# Editing a minibinder against a PemK/MazF family toxin

The target is a PemK/MazF family toxin from a type II toxin-antitoxin system of Bacilli. Its site consists mainly of strands and loops, mixing hydrophobic side chains with charged ones.

Target sequence: MSSNSQFIGELRTSRFKYFDVKTNKLAFKSRPVLIVGCEKEVGPCDFTVLPVSTISNPANIIPDFDIFISMQEFPTLNLSRDSYCRTSKVSTVHSKDVGTKKIATLKDIYPELYHEIQTKFNLFSNSLF

Starting binder, a helical protein of 63 residues: MKMTRKELIELFDELFDRDALTDDERDAVFFFQWRNIGNPDAENSPEFKRLVRILRRKEREAQ

Co-folded model of the target and the binder:
Amino acid sequence: MSSNSQFIGELRTSRFKYFDVKTNKLAFKSRPVLIVGCEKEVGPCDFTVLPVSTISNPANIIPDFDIFISMQEFPTLNLSRDSYCRTSKVSTVHSKDVGTKKIATLKDIYPELYHEIQTKFNLFSNSLF
Amino acid sequence: MKMTRKELIELFDELFDRDALTDDERDAVFFFQWRNIGNPDAENSPEFKRLVRILRRKEREAQ
Repeated sequence: MSSNSQFIGELRTSRFKYFDVKTNKLAFKSRPVLIVGCEKEVGPCDFTVLPVSTISNPANIIPDFDIFISMQEFPTLNLSRDSYCRTSKVSTVHSKDVGTKKIATLKDIYPELYHEIQTKFNLFSNSLF
Repeated sequence: MKMTRKELIELFDELFDRDALTDDERDAVFFFQWRNIGNPDAENSPEFKRLVRILRRKEREAQ
């Protein structure tokens, strides 16, 4: 029996569904997420996640909250390219939509990066309301 | 018949929502989609062709 909290701090792929206006159907993209919370301890649930993605247009970078993750500096994260952890783009995903193959246990292998991510998210969350 | 990347994803979503795929099959598509973001040649790769074969087989089995 596994606990959903065991996923906290892990980097995994996640499906993000969107509506494709060209086909008039739902589609999906896949990208890494950092799991930072779970709705409940056991069984299917929502995870709270932060996306890890490229930012192709530099004007979209949010310097206060986007954390650059270099493959050279963080090689054991197994990322396919240099990416950003976007701490202000928090979302929820259902655990069914999260990949079963772990990319990395970011919390354990890069604890200073994990702490920086938590700090930036806390700054973001304190700016709301 | 050649399948586009878009058609593969539509078939994947249908099979995924029916629980017709193993964990390995789901992960393979998730990793393919992530690693091939912005890749116009993804449909020509051996990985894509393998995924098409797998998903078409699962489609037949689900009928």

Every structure and binding effect described here is a computational prediction rather than a measurement. Each variant is built on, and compared with, the best design so far, called the incumbent. Edited residues always belong to the binder, and the residues they touch belong to the target.

## Phenylalanine 12 to tryptophan, phenylalanine 31 to isoleucine

Phe12, in helix 1, rests against the target's Phe28. Phe31, in helix 2, lies against Thr13, Lys101 and Ile103. Is the edited binder predicted to attach better?

Result: No, far less well, and no reliable pose emerges. Tryptophan may crowd one contact, or isoleucine underfill the other.

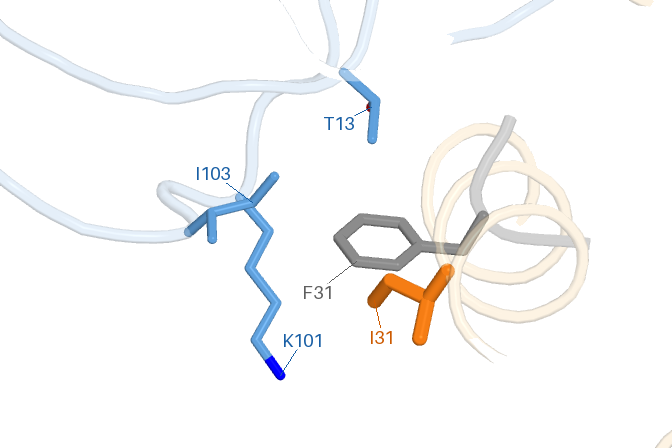
Phenylalanine 31 to isoleucine near the target's Thr13, Lys101 and Ile103, with the old side chain gray, the new one orange and target residues blue. In every panel, a dashed line is a polar contact in that particular model; the text goes by what most predictions agree on, which may be fewer bonds.

## Glutamate 10 to leucine, aspartate 27 to tyrosine

Glu10, in helix 1, grazes Lys25. Asp27, in helix 2, nestles against the target's Gly99–Lys101 loop, hydrogen-bonding to Thr100 and the loop backbone. Is predicted binding weaker or stronger?

Result: Much weaker, with no dependable placement. A bulky ring probably cannot reproduce the small carboxylate's hydrogen bonds, though leucine may share the blame.

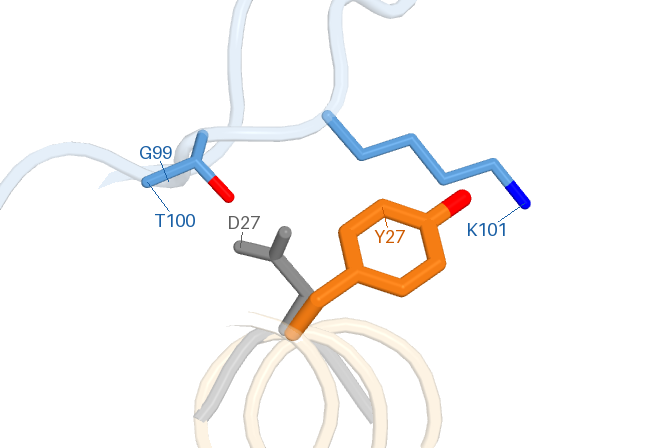
Aspartate 27 to tyrosine, overlaid on the earlier pose, beside the target's Gly99, Thr100 and Lys101.

## Aspartate 27 to glutamate, phenylalanine 31 to methionine

Asp27 bonds to the Thr100 loop, and Phe31 covers Thr13, Lys101 and Ile103 one helical turn away. Do these edits compromise modelled recognition?

Result: Yes, severely. Glu27 touches Lys101 but loses the hydrogen bonds, Met31 only brushes Thr13, and the binder's Trp34 loses much of its packing. Keeping the charge is apparently not enough when the side chains change shape.

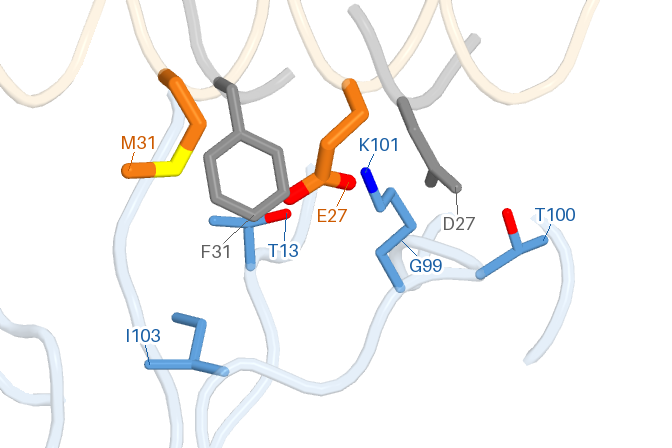
Aspartate 27 to glutamate and phenylalanine 31 to methionine, with the target's Thr13, Thr100, Lys101 and Ile103.

## Phenylalanine 31 to tryptophan, glutamine 33 to methionine

Phe31 meets Thr13, Lys101 and Ile103, while Gln33, also in helix 2, leans on Phe28. Is attachment expected to improve?

Result: No, it is far poorer, and the model cannot place the binder reliably. Every replacement of Phe31 so far accompanies a large loss, suggesting a close fit, though none is tested alone.

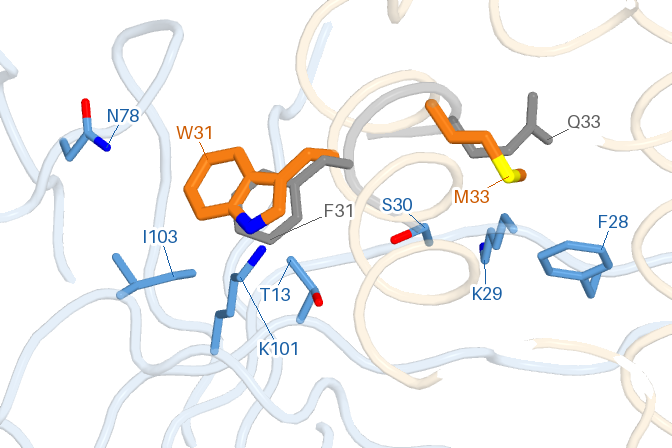
Phenylalanine 31 to tryptophan and glutamine 33 to methionine, near the target's Thr13, Phe28, Lys101 and Ile103.

## Aspartate 13 to glycine, phenylalanine 30 to leucine

Asp13, in helix 1, forms a salt bridge with Arg15 and touches Phe28. Phe30, in helix 2, contacts Thr13, Arg15, Phe28, Asp97 and Gly99. Is computed binding weaker or stronger?

Result: Stronger, and this variant becomes the incumbent. Gly13 hardly reaches Arg15, while Leu30 lies against it and keeps a backbone hydrogen bond to the target's Ser30. Lost contacts do not explain a gain; perhaps smaller residues let the helices settle better.

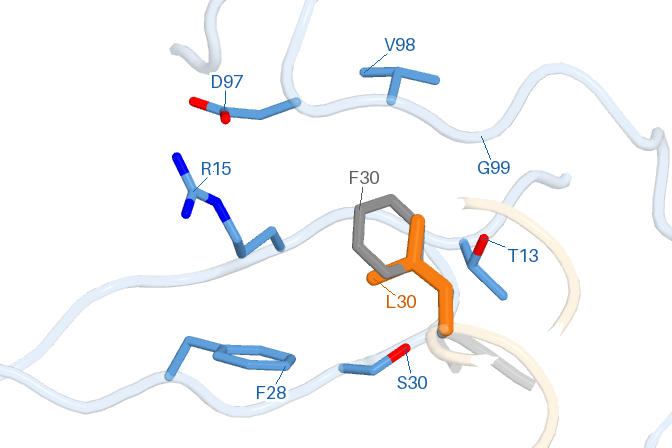
Phenylalanine 30 to leucine among the target's Thr13, Arg15, Phe28, Ser30 and Asp97.

## Arginine 26 to lysine, isoleucine 37 to alanine

Arg26, in helix 2, has no lasting target contact. Ile37, in the following loop, rests on Arg31. Does predicted recognition suffer?

Result: No, it improves, and both edits are kept. Lys26 also lacks a steady partner, Ala37 skims Arg81, and the binder's Ile9 now reaches Ala27. These small changes leave the cause unclear.

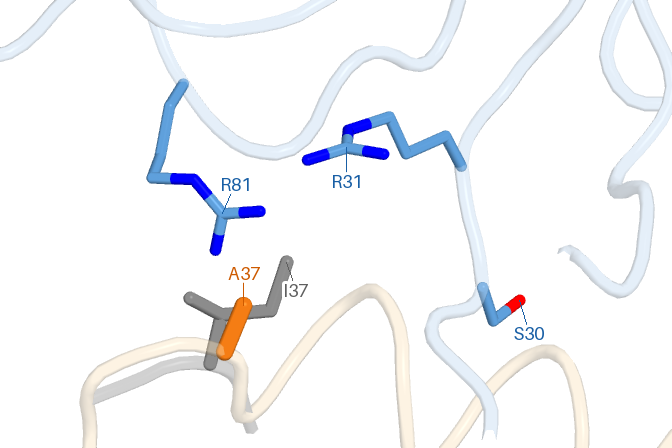
Isoleucine 37 to alanine near the target's Ser30, Arg31 and Arg81.

## Glutamine 33 to glutamate, lysine 58 to arginine

Gln33 leans on Phe28, and Lys58, in helix 3, makes no regular target contact. Is this variant predicted to attach better?

Result: Yes, and it becomes the incumbent. Glu33 lies against the target's Ser30, while Arg58 remains without a partner. Elsewhere, the binder's Phe16 shifts from Lys96 to Phe28, its Asp17 pairs with the target's Lys17, and its Lys26 bonds to the Lys96 backbone. The benefit may come from this resettling.

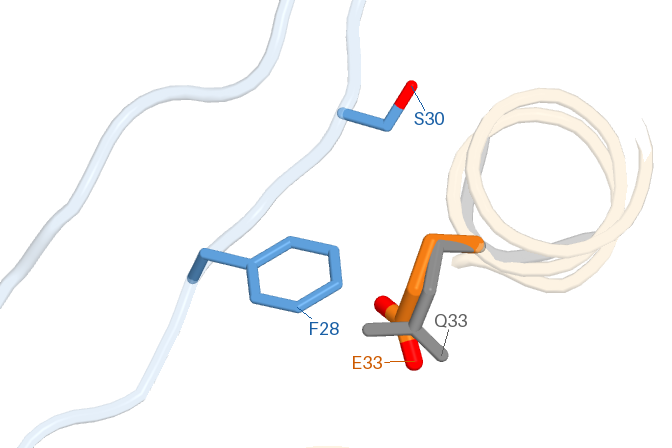
Glutamine 33 to glutamate beside the target's Phe28 and Ser30.

## Phenylalanine 16 to glutamate, leucine 30 to serine

Phe16, in helix 1, covers Arg15 and Phe28. Leu30 sits against the target's Thr13, Arg15 and Ser30. Is modelled binding weaker or stronger?

Result: Much weaker, with no trustworthy pose. Both edits remove hydrophobic cover around Arg15, which a possible charge pair apparently cannot replace.

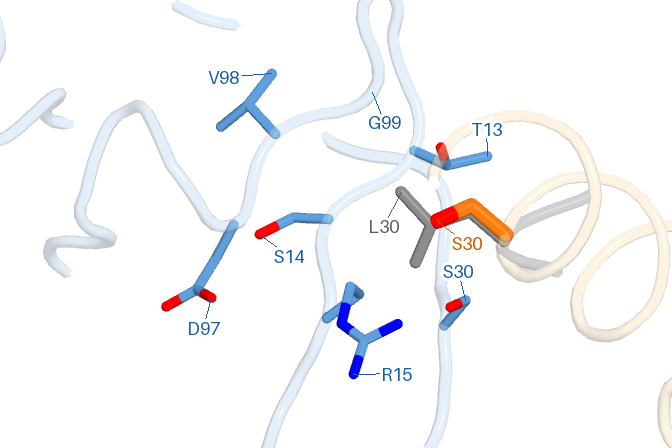
Leucine 30 to serine near the target's Thr13, Arg15 and Ser30.

## Aspartate 23 to glycine, glutamate 33 to glutamine

Asp23, in helix 2, touches Thr100, and Glu33 touches the target's Ser30. Is recognition compromised in the prediction?

Result: No, it is essentially unaffected, and the incumbent stays. Gly23 nearly loses Thr100, while Gln33 contacts Phe28 and Ser30 and bonds to the Phe28 backbone. Either the effects cancel or neither negative charge matters much.

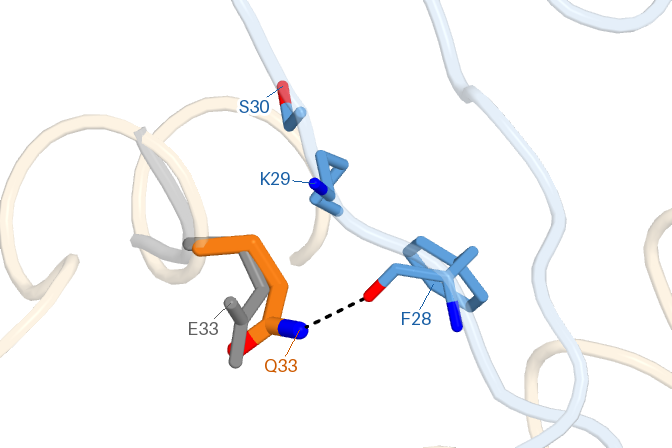
Glutamate 33 to glutamine beside the target's Phe28, Lys29 and Ser30.

## Isoleucine 9 to valine, aspartate 23 to asparagine

Ile9, in helix 1, rests on Ala27 and Phe28, and Asp23 on Thr100. Is attachment computed to improve?

Result: No, it is about as before, so neither edit is kept. Val9 and Asn23 retain the same partners, probably because each resembles the residue it replaces.

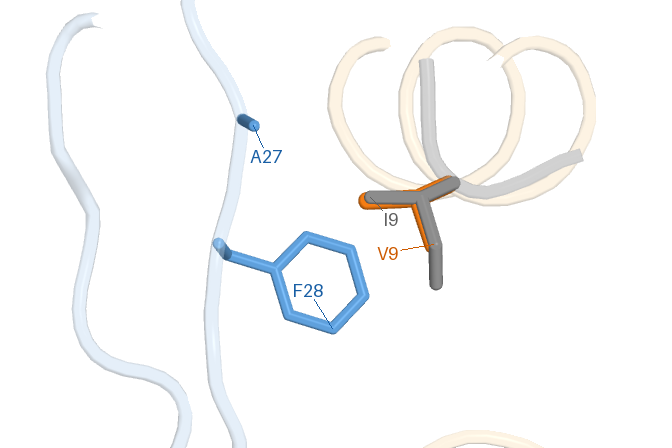
Isoleucine 9 to valine against the target's Ala27 and Phe28.

## Lysine 26 to tyrosine, glutamate 33 to lysine

Lys26 hydrogen-bonds to the Lys96 backbone, and Glu33 meets the target's Ser30. Is predicted binding weaker or stronger?

Result: Weaker, and the incumbent stands. Tyr26 contacts Arg15, Asp97 and Gly99, and Lys33 reaches Phe28. However, the binder's Lys6 loses its salt bridge to Asp20, and its Ile9 leaves Ala27 and Phe28. The new contacts seem to come at the cost of displacing helix 1.

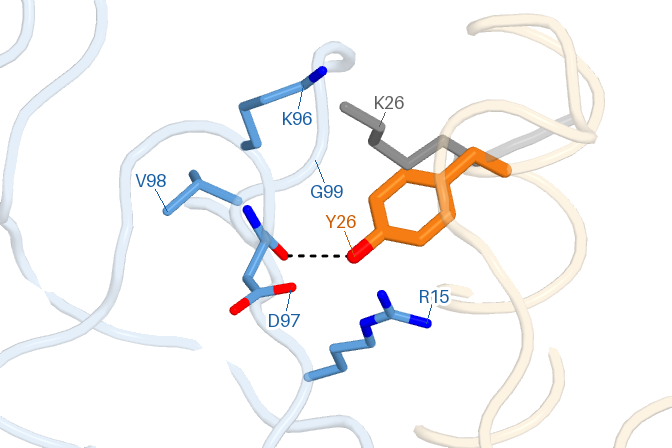
Lysine 26 to tyrosine near the target's Arg15, Lys96, Asp97 and Gly99.

## Aspartate 17 to arginine, leucine 30 to serine

Asp17, in helix 1, forms salt bridges with the target's Arg15 and Lys17. Leu30 covers Thr13, Arg15 and Ser30. Do these edits compromise computed recognition?

Result: Yes, greatly. Arg17 loses the bridges and sits near the like-charged Lys25, despite bonding to the Leu26 backbone. The new serine bonds to the target's Ser30 but leaves Arg15, and the binder's Lys6 and Ile9 lose their partners. Repulsion and lost packing may both contribute.

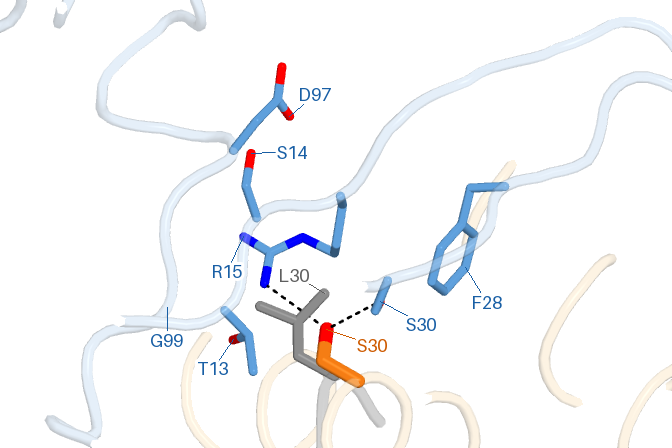
Leucine 30 to serine with the target's Thr13, Arg15, Phe28 and Ser30.

## Glycine 13 to valine, aspartate 23 to serine

Gly13 makes only glancing contact with Arg15 and Phe28, while Asp23 touches Thr100. Is the binder expected to attach better?

Result: No, about the same, and the edits are dropped. Val13 rests on the target's Leu26, Ala27 and Phe28, and Ser23 keeps Thr100. The binder's Phe16 leaves Phe28 and its Lys26 loses the bond to Lys96, possibly offsetting the added packing.

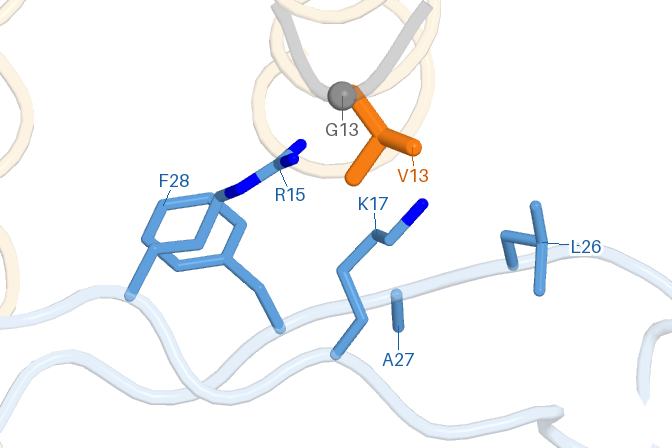
Glycine 13 to valine near the target's Arg15, Leu26, Ala27 and Phe28.

## Glutamate 33 to glutamine, alanine 37 to glutamine

Glu33 touches the target's Ser30, and Ala37 skims Arg81. Is modelled binding weaker or stronger?

Result: Neither, so the incumbent remains. Gln33 again bonds to the Phe28 backbone, and Gln37 bonds through its own backbone to Arg81. A second neutral outcome with Gln33 suggests that glutamate's charge is not what drove the earlier gain.

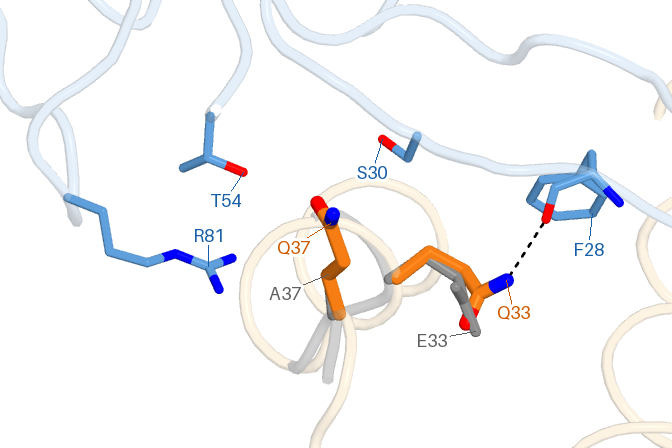
Glutamate 33 to glutamine and alanine 37 to glutamine, with the target's Phe28, Ser30 and Arg81.

## Tryptophan 34 to histidine, arginine 35 to glutamate

Trp34, in helix 2, spans the target's Thr13, Ser30, Pro32, Leu79 and Ile103, with a backbone bond to Arg81. Arg35 brushes Ser80 and Arg81. Does predicted recognition suffer?

Result: Yes, and the variant is set aside. His34 keeps Ser30, Pro32 and the backbone bond but no longer reaches Thr13, Leu79 or Ile103. The binder's Phe12 and Phe31 lose packing too. New hydrogen bonds, including one from Glu35 to Ser80, apparently cannot make up for the lost hydrophobic surface.

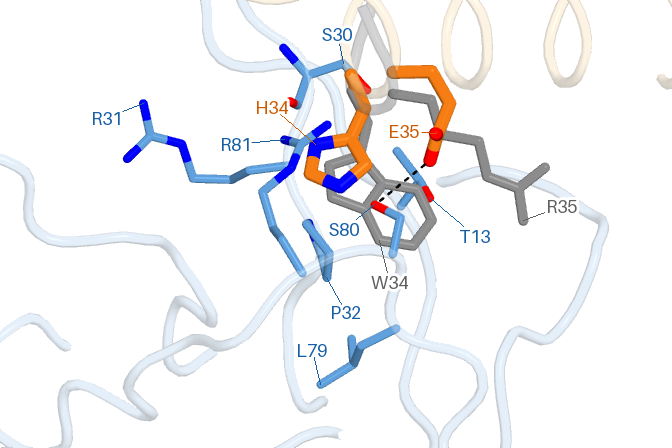
Tryptophan 34 to histidine and arginine 35 to glutamate, near the target's Ser30, Pro32, Leu79, Ser80 and Arg81.

## Phenylalanine 16 to aspartate, lysine 26 to aspartate

Phe16 covers Arg15 and Phe28, and Lys26 bonds to the Lys96 backbone. Is this variant predicted to attach better?

Result: No, far less well, with no reliable pose. As before, an acid at position 16 accompanies a large loss, suggesting a need for nonpolar cover. Asp26 might also be repelled by the target's Asp97.

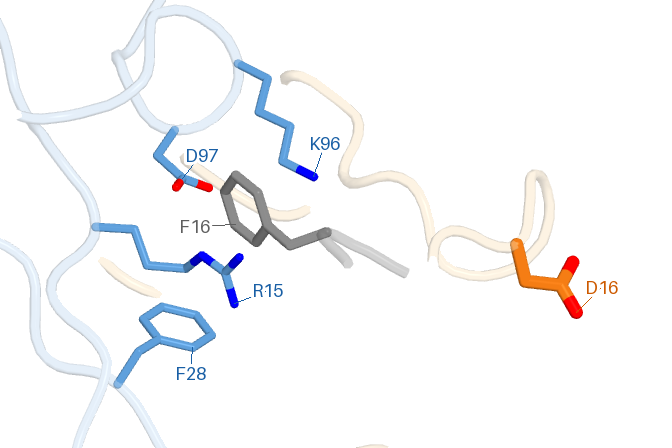
Phenylalanine 16 to aspartate, overlaid on the earlier pose, near the target's Arg15, Phe28, Lys96 and Asp97.

## The resulting design

The best design overall carries aspartate 13 to glycine, arginine 26 to lysine, phenylalanine 30 to leucine, glutamine 33 to glutamate, isoleucine 37 to alanine and lysine 58 to arginine. Its predicted binding is far better than that of the starting binder, and its interface is modelled with confidence.

Final sequence: MKMTRKELIELFGELFDRDALTDDEKDAVLFFEWRNAGNPDAENSPEFKRLVRILRRREREAQ

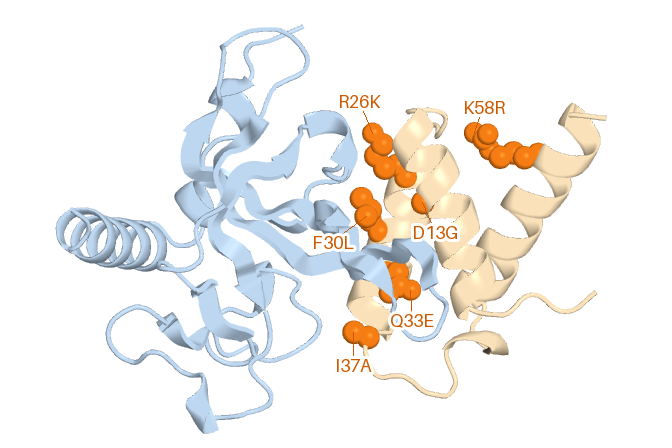
The final complex, with the target pale blue, the binder pale orange and side chains that differ from the start as orange spheres.

## What this target wants from a binder

The predictions favor hydrophobic cover from two helices. The binder's Ile9, Phe12, Phe16 and Val29 gather around the target's Phe28, and its Leu30 lies on Thr13 and Arg15. Phenylalanine at 31 and tryptophan at 34 extend that cover to Ile103, with the tryptophan also reaching Pro32 and Leu79.

They also favor well-placed polar groups: a short aspartate at binder position 27 for the Thr100 loop, an acid at 17 for the target's Arg15 and Lys17, and a retained salt bridge from the binder's Lys6 to Asp20. There is more freedom elsewhere, with valine tolerated at 9 and 13, several small residues at 23, and glutamine at 33 and 37.

Because edits come in pairs, individual effects remain inferences. On that basis, the predictions argue against acids at 16, serine at 30, a positive charge at 17, replacing Asp27, Phe31 or Trp34, and adding contacts that pull helix 1 out of place.